User: The target is a DUF924 family protein from Thioclava.

Target sequence: MEQIANITGFWCAQMGPERWFGEDGDLDEEMRRRFARLWRKARVGTLDGWLESAQGAWALIILLDQMPRHMFRAAPEAWAAEAQALDMAHVATARGYDLQVAGPLRQFFYFPYIHAEDPVAQAHGVALFRDRMPEGSVLDARLRQAVIARFGRFPWRNEIIGRRSTEEEARFLWNGGHALLRQGEEMSITLPAATISREDQF

Starting nanobody, numbered sequentially along the chain: EVQLVESGGGQVETGGSLRLSCQASGSGFSEYWMAWFRQRPGKEREFVATITPDGSTTTYGSSVKGRFTISRDNAKSTVYLQMNSLKPEDTAVYYCYAFKDLVESWGQGTQVTVSS

Here is the predicted structure of the unmutated complex.
């Protein structure tokens, strides 16, 4: 209970929307100091009881999917808990917890789907954003889906996790592709926006 | 859930001071995290200060630390922002924010203008 409120208060009242997807070294250090040990407990299932409420599930997903991107920038730990976060998001959406949460806070139940290197999860995430979030919010989900459709994975992760890039992925990265999806804030850039799907968005 | 009304904004010269107030209506004010955010011209909204429900812990944005002080009076359901040594870059709309149990409440904002 107390730790759930510590996560939700920190994320919402202290960080706020402008800092959720940005880079701030002092904030990253504070987050590591306060939550890295709790993140390690979450990874081994110690906090799975938090799934009994919308607030607990939301906090667990923030801890597993969002906080590592701040605490462990440019390290494999940034993405290490994403599969677990996806499992939690699936339980949470099946229980309707996402629908108890309004405004931009709801989207955090859906980010694990669009963070997955899996086309089925991506399609589910796109549907959740399309159906349960304001129309403009689905653009980011569609951009991530396009990357997974093209490469099967997020090429900007390759070097960090020791995964060799293909020649096509290397060209994508050289042309600035990695900036497109860094922490979601880079969503304003358009992957080859001349695709047929652009015409269909009218 | 609470409704928030800011007051105390206005014009002040560089080096001056202002005190913003945010009056909350509704029950349970002492259970809410309270914060101030601001939106400077042409910029995104940014964090200014936050205070825990019991008032025991405060945190400040780096650009205001040492100059601004957040405080609260739970008996009056009011949060304050004391702004000292004001600079032109502090010109912004200042928003009061309340948070509890994944429910956010925002005020309508109050304009602060710091002249050279």
């Amino acid at each position: 209970m107390e730790q759930i409120a510590n996560i939700t208060g920190f994320w919402c009242a202290q960080m706020g929307p402008e800092r959720w997807f940005g880079e701030d070294g002092d904030l990253d250090e504070e987050m590591r100091r306060r939550f890295a040990r709790l993140w390690r407990k979450a990874r081994v299932g110690t906090l799975d009881g938090w799934l009994e409420s919308a607030q607990g599930a939301w906090a667990l997903i923030i801890l597993l999917d969002q906080m590592p991107r701040h605490m462990f920038r440019a390290a494999p730990e940034a993405w290490a808990a994403e599969a677990q976060a996806l499992d939690m998001a699936h339980v949470a959406t099946a229980r309707g917890y996402d629908l108890q949460v309004a405004g931009p806070l709801r989207q955090f139940f859906y980010f694990p789907y669009i963070h997955a290197e899996d086309p089925v999860a991506q399609a589910h995430g796109v549907a959740l954003f399309r159906d349960r979030m304001p129309e403009g919010s689905v653009l980011d989900a569609r951009l991530r889906q396009a990357v997974i459709a093209r490469f099967g994975r997020f090429p900007w992760r390759n070097e960090i996790i020791g995964r060799r890039s293909t020649e096509e992925e290397a060209r994508f990265l050289w042309n600035g592709g990695h900036a497109l999806l860094r922490q979601g804030e880079e969503m304003s850039i358009t992957l080859p926006a001349a695709t047929i799907s652009r015409e269909d968005q009218f | 859930e609470v409704q928030l009304v800011e007051s105390g904004g206005g014009q002040v010269e560089t080096g001056g001071s202002l005190r913003l107030s945010c009056q909350a209506s509704g029950s349970g004010f002492s259970e809410y995290w309270m914060a101030w955010f601001r939106q400077r011209p042409g910029k995104e909204r940014e964090f200014v200060a936050t205070i825990t429900p019991d008032g025991s812990t405060t945190t400040y944005g780096s650009s205001v630390k040492g100059r601004f002080t957040i405080s609260r009076d739970n008996a009056k359901s009011t949060v304050y922002l004391q702004m000292n040594s004001l600079k032109p870059e502090d010109t912004a709309v200042y928003y009061c924010y309340a948070f509890k149990d994944l429910v956010e409440s925002w005020g309508q904002g109050t304009q602060v203008t710091v002249s050279s």

Reply: All structures and binding effects here are model predictions, so experiments might show something different.

User: What does D to S at position 101, in the nanobody's CDR3, do?

Reply: It is predicted to diminish binding. D101 only grazes the target's Q55, and with serine no reliable pose emerges. So light a contact does not readily explain the loss.

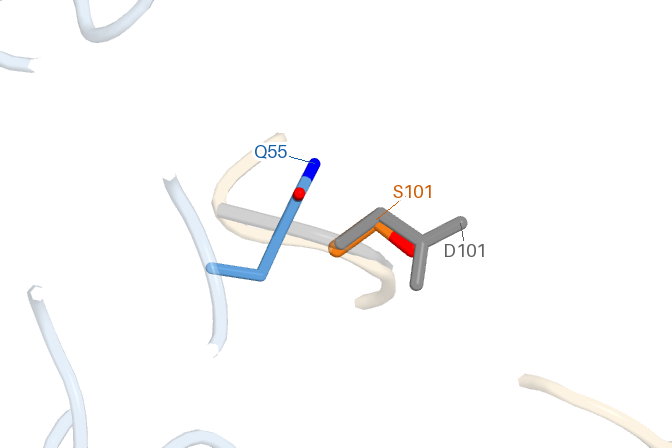
D to S at position 101 near Q55, with the old side chain gray, the new one orange and target residues blue. These views use one predicted model apiece and draw its polar contacts as dashes; the description keeps to bonds found in a majority of the models.

User: And T to V at position 59, in CDR2?

Reply: Predicted binding diminishes. T59 rests against the target's Q14, while the valine variant has no dependable placement. Valine is similar in shape but lacks a hydroxyl, which may matter beside a polar glutamine.

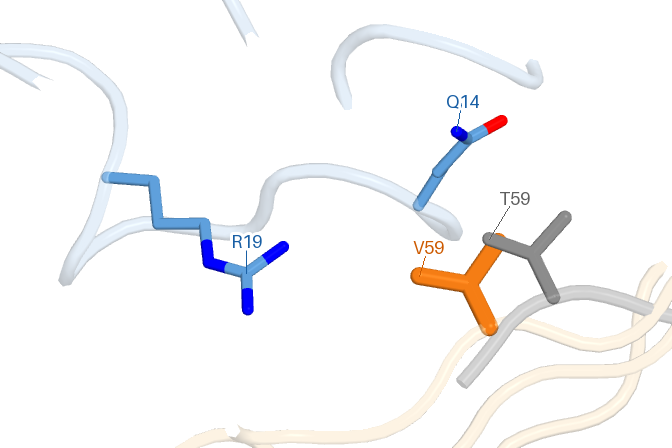
T to V at position 59, with target Q14 and R19.

User: What about L to R at position 102, in CDR3?

Reply: This substitution is predicted to diminish binding. L102 lies against the target's T8, Q55 and W58, and arginine leaves the pose uncertain. A long, charged side chain probably fits poorly against the tryptophan.

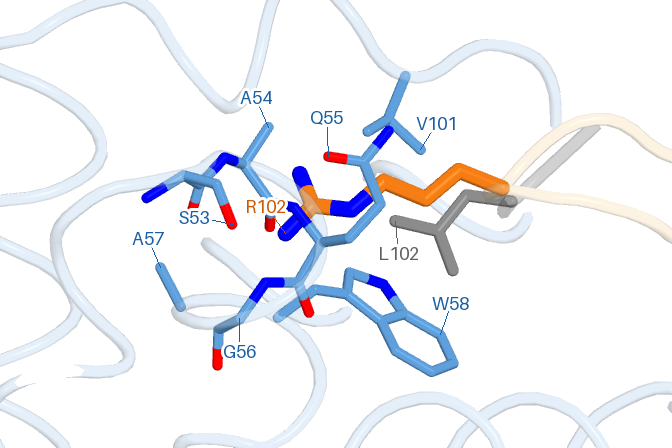
L to R at position 102, overlaid on the earlier pose, with target residues including Q55, W58 and V101.

User: How does W to I at position 33, in CDR1, fare?

Reply: The model predicts diminished binding. W33 covers the target's G9 and A13, and with isoleucine the complex cannot be placed confidently. Such small residues leave a flat helix surface that a broad ring may cover better.

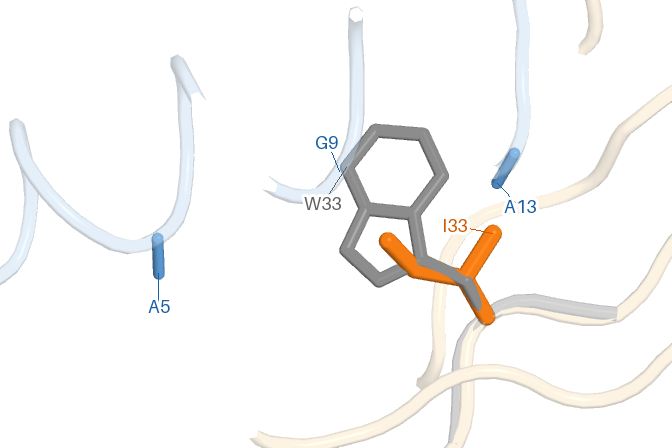
W to I at position 33, overlaid on the earlier pose, with target A5, G9 and A13.

User: And Y to L at position 97, in CDR3?

Reply: Binding is predicted to diminish. Y97 sits against the target's C12 and A13 and hydrogen-bonds to the C12 backbone. Leucine has neither the ring nor the hydroxyl, and gives no reliable pose.

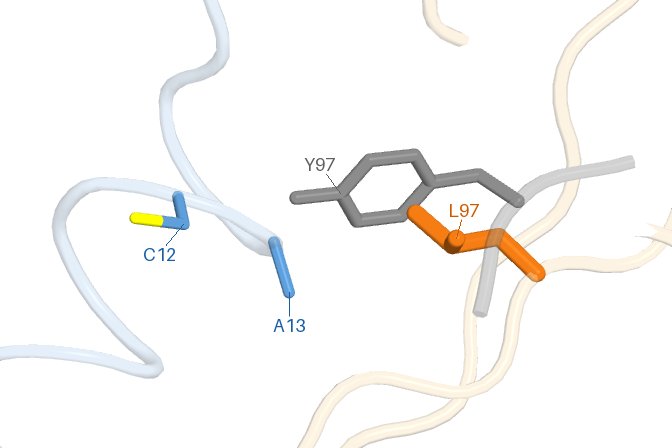
Y to L at position 97, with target C12 and A13.

User: What happens with F to L at position 99, in CDR3?

Reply: It is predicted to boost binding greatly, and becomes the baseline. F99 touches the target's T8, G9 and C12, whereas leucine keeps only C12. However, the nanobody's A35 and F47 now reach target A13, and its D101 backbone hydrogen-bonds to target Q55. The smaller side chain may let the surrounding surface settle closer.

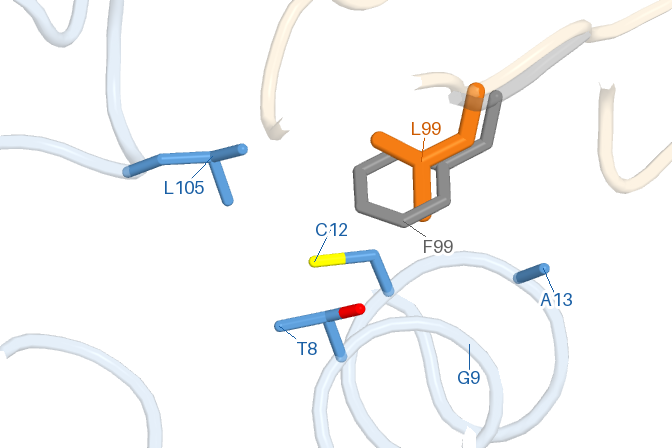
F to L at position 99, with target residues including T8, G9 and C12.

User: What about T to N at position 50 with T to R at position 52, both in CDR2?

Reply: Together they are predicted to boost binding, and both carry forward. Position 50 trades contact with the target's Q14 for contact with A13 and a hydrogen bond to its backbone. Position 52, previously without a steady partner, hydrogen-bonds to target N6. The nanobody's L99 gains target T8, while its W33 and A35 lose A13. The new hydrogen bonds plausibly outweigh those losses, but neither substitution can be credited alone.

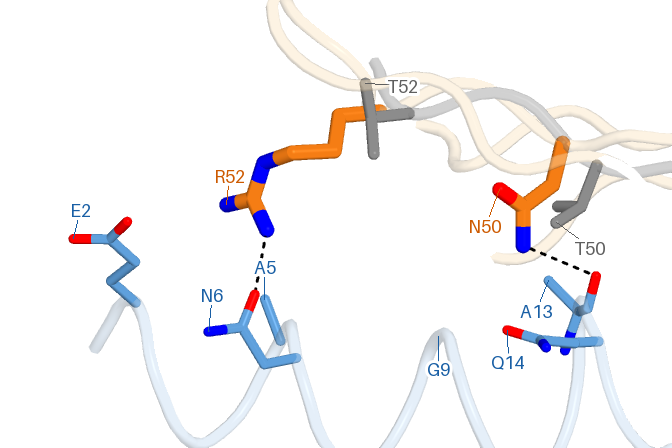
T to N at position 50 and T to R at position 52, with target residues including N6, A13 and Q14.

User: On that baseline, what does Y to N at position 97 do?

Reply: Predicted binding diminishes sharply. Tyrosine's contact with the target's C12 and A13 gives way to an uncertain pose. Asparagine can form hydrogen bonds, but probably lacks the reach and surface of the ring.

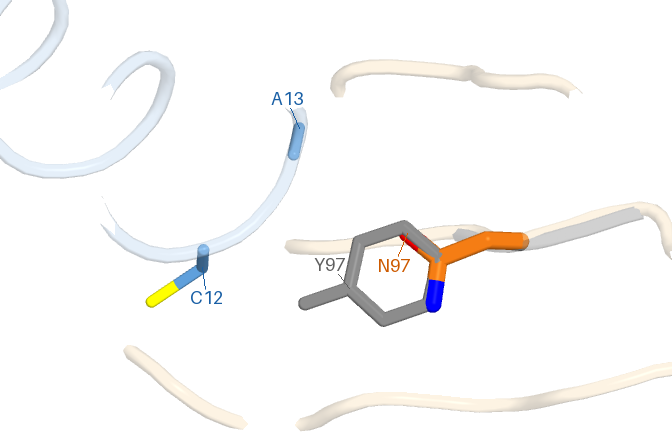
Y to N at position 97, overlaid on the earlier pose, with target C12 and A13.

User: And L to V at position 102?

Reply: It is predicted to diminish binding greatly. In the baseline, L102 touches the target's T8, Q55, W58, V101 and L105. Valine loses T8 and L105, although the nanobody's A35 regains target A13. Valine seems too short to span this largely hydrophobic patch.

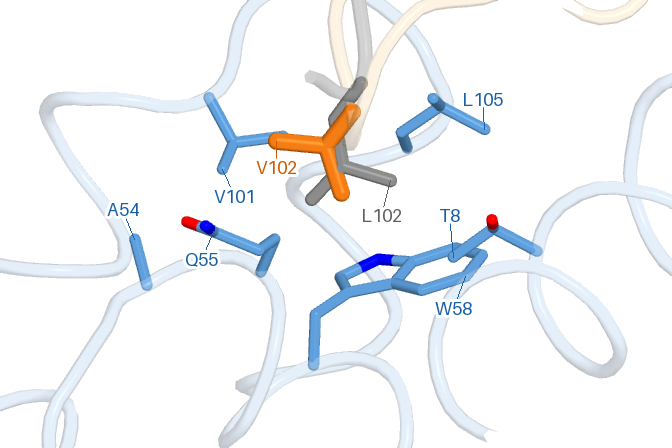
L to V at position 102, with target residues including T8, W58 and L105.

User: How does L to R at position 102 fare on this baseline?

Reply: Here it is predicted to diminish binding severely, with no trustworthy pose. Arginine has length, but likely brings a charge where leucine meets the target's nonpolar W58, V101 and L105.

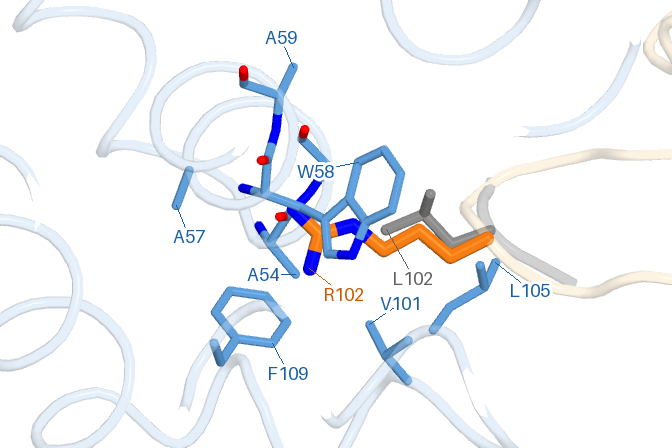
L to R at position 102, overlaid on the earlier pose, with target residues including W58, V101 and L105.

User: What about Y to L at position 97 with E to D at position 104, also in CDR3?

Reply: The pair is predicted to diminish binding greatly. In the baseline, Y97 meets the target's C12 and A13, and E104 leans on the target's L105. The variant has no dependable pose. Leucine at 97 was unfavorable alone earlier, so the shorter aspartate's own effect is unknown.

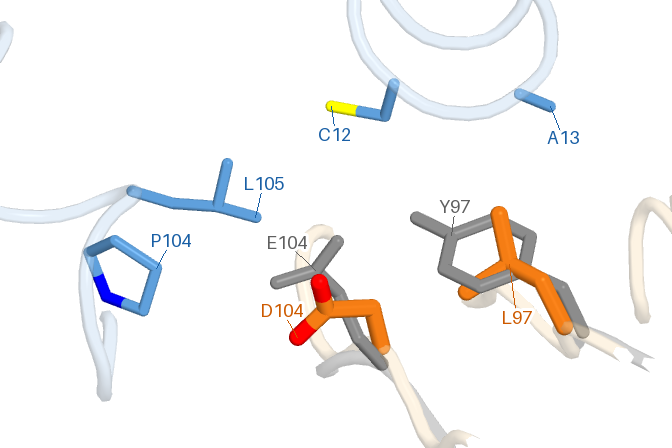
Y to L at position 97 and E to D at position 104, with target C12, A13, P104 and L105.

User: And L to I at position 99?

Reply: The prediction is a boost in binding, making this the new baseline. Isoleucine keeps leucine's contacts with the target's T8 and C12, and the nanobody's A35 regains target A13. Branching nearer the backbone may give a snugger fit against the helix.

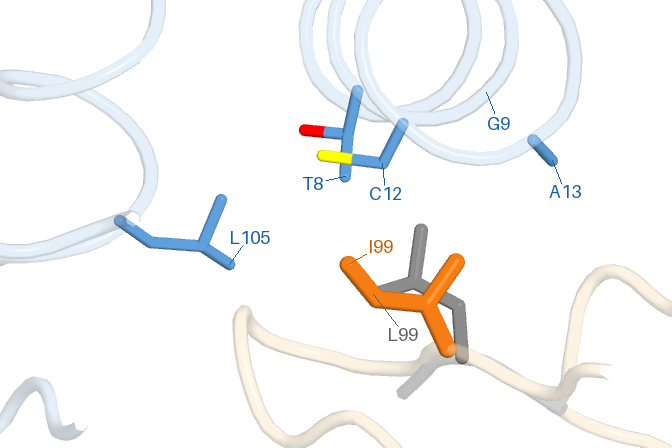
L to I at position 99, with target residues including T8, C12 and A13.

User: What do Y to I at position 97 and D to T at position 101 do together?

Reply: They are predicted to diminish binding steeply. The baseline has Y97 against the target's C12 and A13, and D101 against its Q55 with a backbone hydrogen bond. The variant cannot be placed reliably. Other substitutions at both positions have been unfavorable, so either could be responsible.

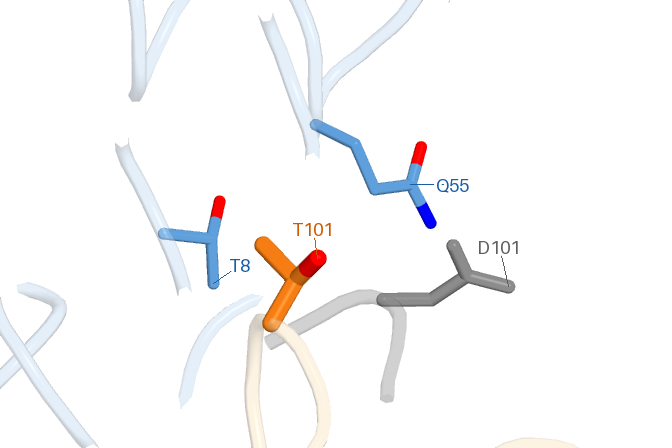
D to T at position 101, with target T8 and Q55.

User: How about A to P at position 35, in CDR1?

Reply: Binding is predicted to diminish greatly. Proline still touches the target's A13, and the nanobody's W33 and F37 gain target A13 and G16, respectively. But its N50 loses the hydrogen bond to the A13 backbone, and its E44 loses target E18. Proline, rigid and lacking a backbone NH, may distort the strand beneath these contacts.

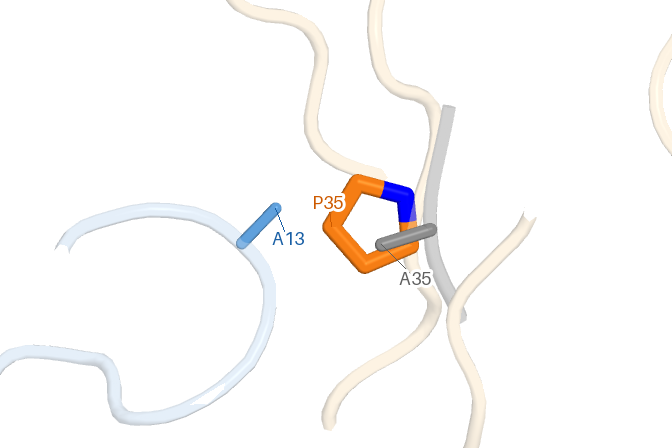
A to P at position 35, with target A13.

User: And Y to T at position 97?

Reply: A large drop in binding is predicted. Tyrosine lies against the target's C12 and A13, while threonine leaves the pose unresolved. A hydroxyl on a short side chain is apparently no replacement for the ring.

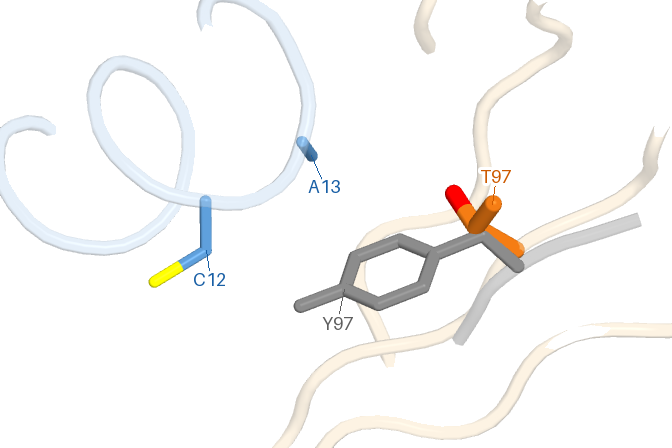
Y to T at position 97, with target C12 and A13.

User: What about D to F at position 101 with V to I at position 103, both in CDR3?

Reply: This pair is predicted to diminish binding greatly. F101 still touches the target's Q55, but the backbone hydrogen bond disappears. Position 103 has no steady target contact before or after. Aspartate may help shape the loop, though the two effects cannot be separated.

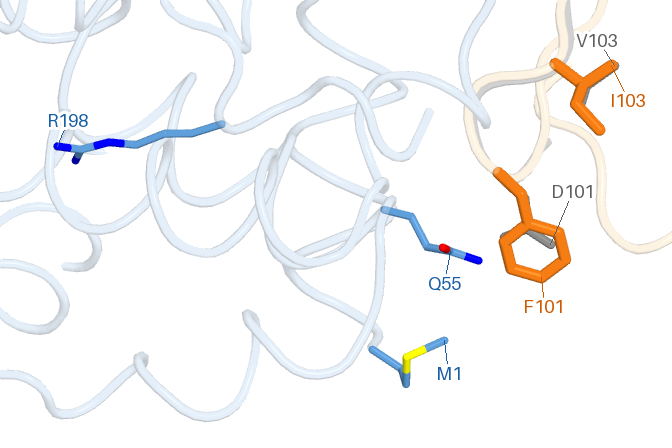
D to F at position 101 and V to I at position 103, with target M1, Q55 and R198.

User: And P to Y at position 53, in CDR2?

Reply: It is predicted to boost binding, and is kept. Proline has no steady target contact, whereas tyrosine brushes the target's E2 and A5, and the nanobody's R52 now lies against E2. Since tyrosine's own contact is light, the gain may come from repositioning that arginine.

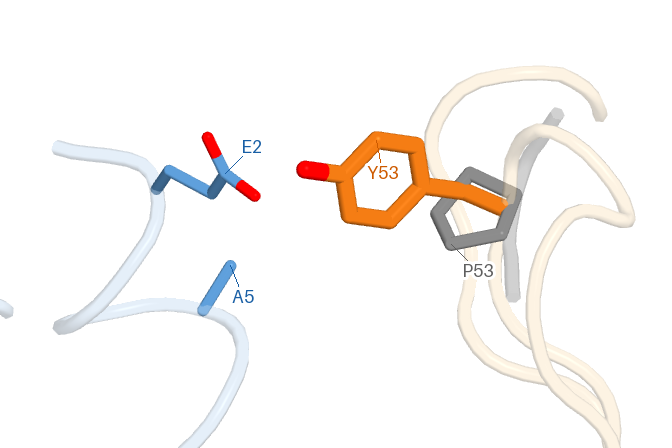
P to Y at position 53, with target E2 and A5.

User: Which design is best overall, and what does this target want?

Reply: The best carries N50, R52, Y53 and I99. It has a confidently modelled interface and is predicted to bind far better than the start.

Its sequence: EVQLVESGGGQVETGGSLRLSCQASGSGFSEYWMAWFRQRPGKEREFVANIRYDGSTTTYGSSVKGRFTISRDNAKSTVYLQMNSLKPEDTAVYYCYAIKDLVESWGQGTQVTVSS

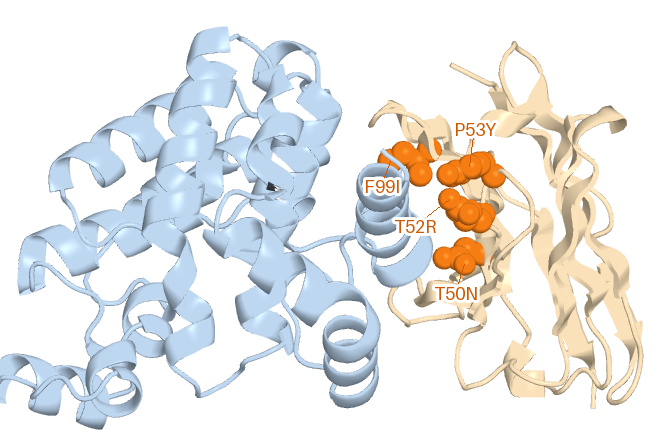
The whole final complex, with the target pale blue, the nanobody pale orange and side chains that differ from the start as orange spheres.

The predictions favor close packing along the target's helix from E2 to Q14. On the nanobody, that means broad aromatics at W33 and Y97, a small alanine at 35, and an aliphatic residue at 99, with isoleucine ahead of leucine and leucine ahead of phenylalanine. Framework F37 and F47 also cover target A13.

Polar contacts appear to secure that packing. The nanobody's N50 and W33 hydrogen-bond to the target backbone at A13 and A5, respectively. Its R52, with Y53 alongside, forms a salt bridge with target E2 and a hydrogen bond with N6. Threonine is favored at 59, beside target Q14.

At the neighboring patch, the predictions favor the nanobody's L102 against target W58, V101 and L105, and its D101 beside target Q55. They disfavor shortening or charging position 102, replacing the aromatics at 33 or 97 with smaller side chains, and putting proline at 35.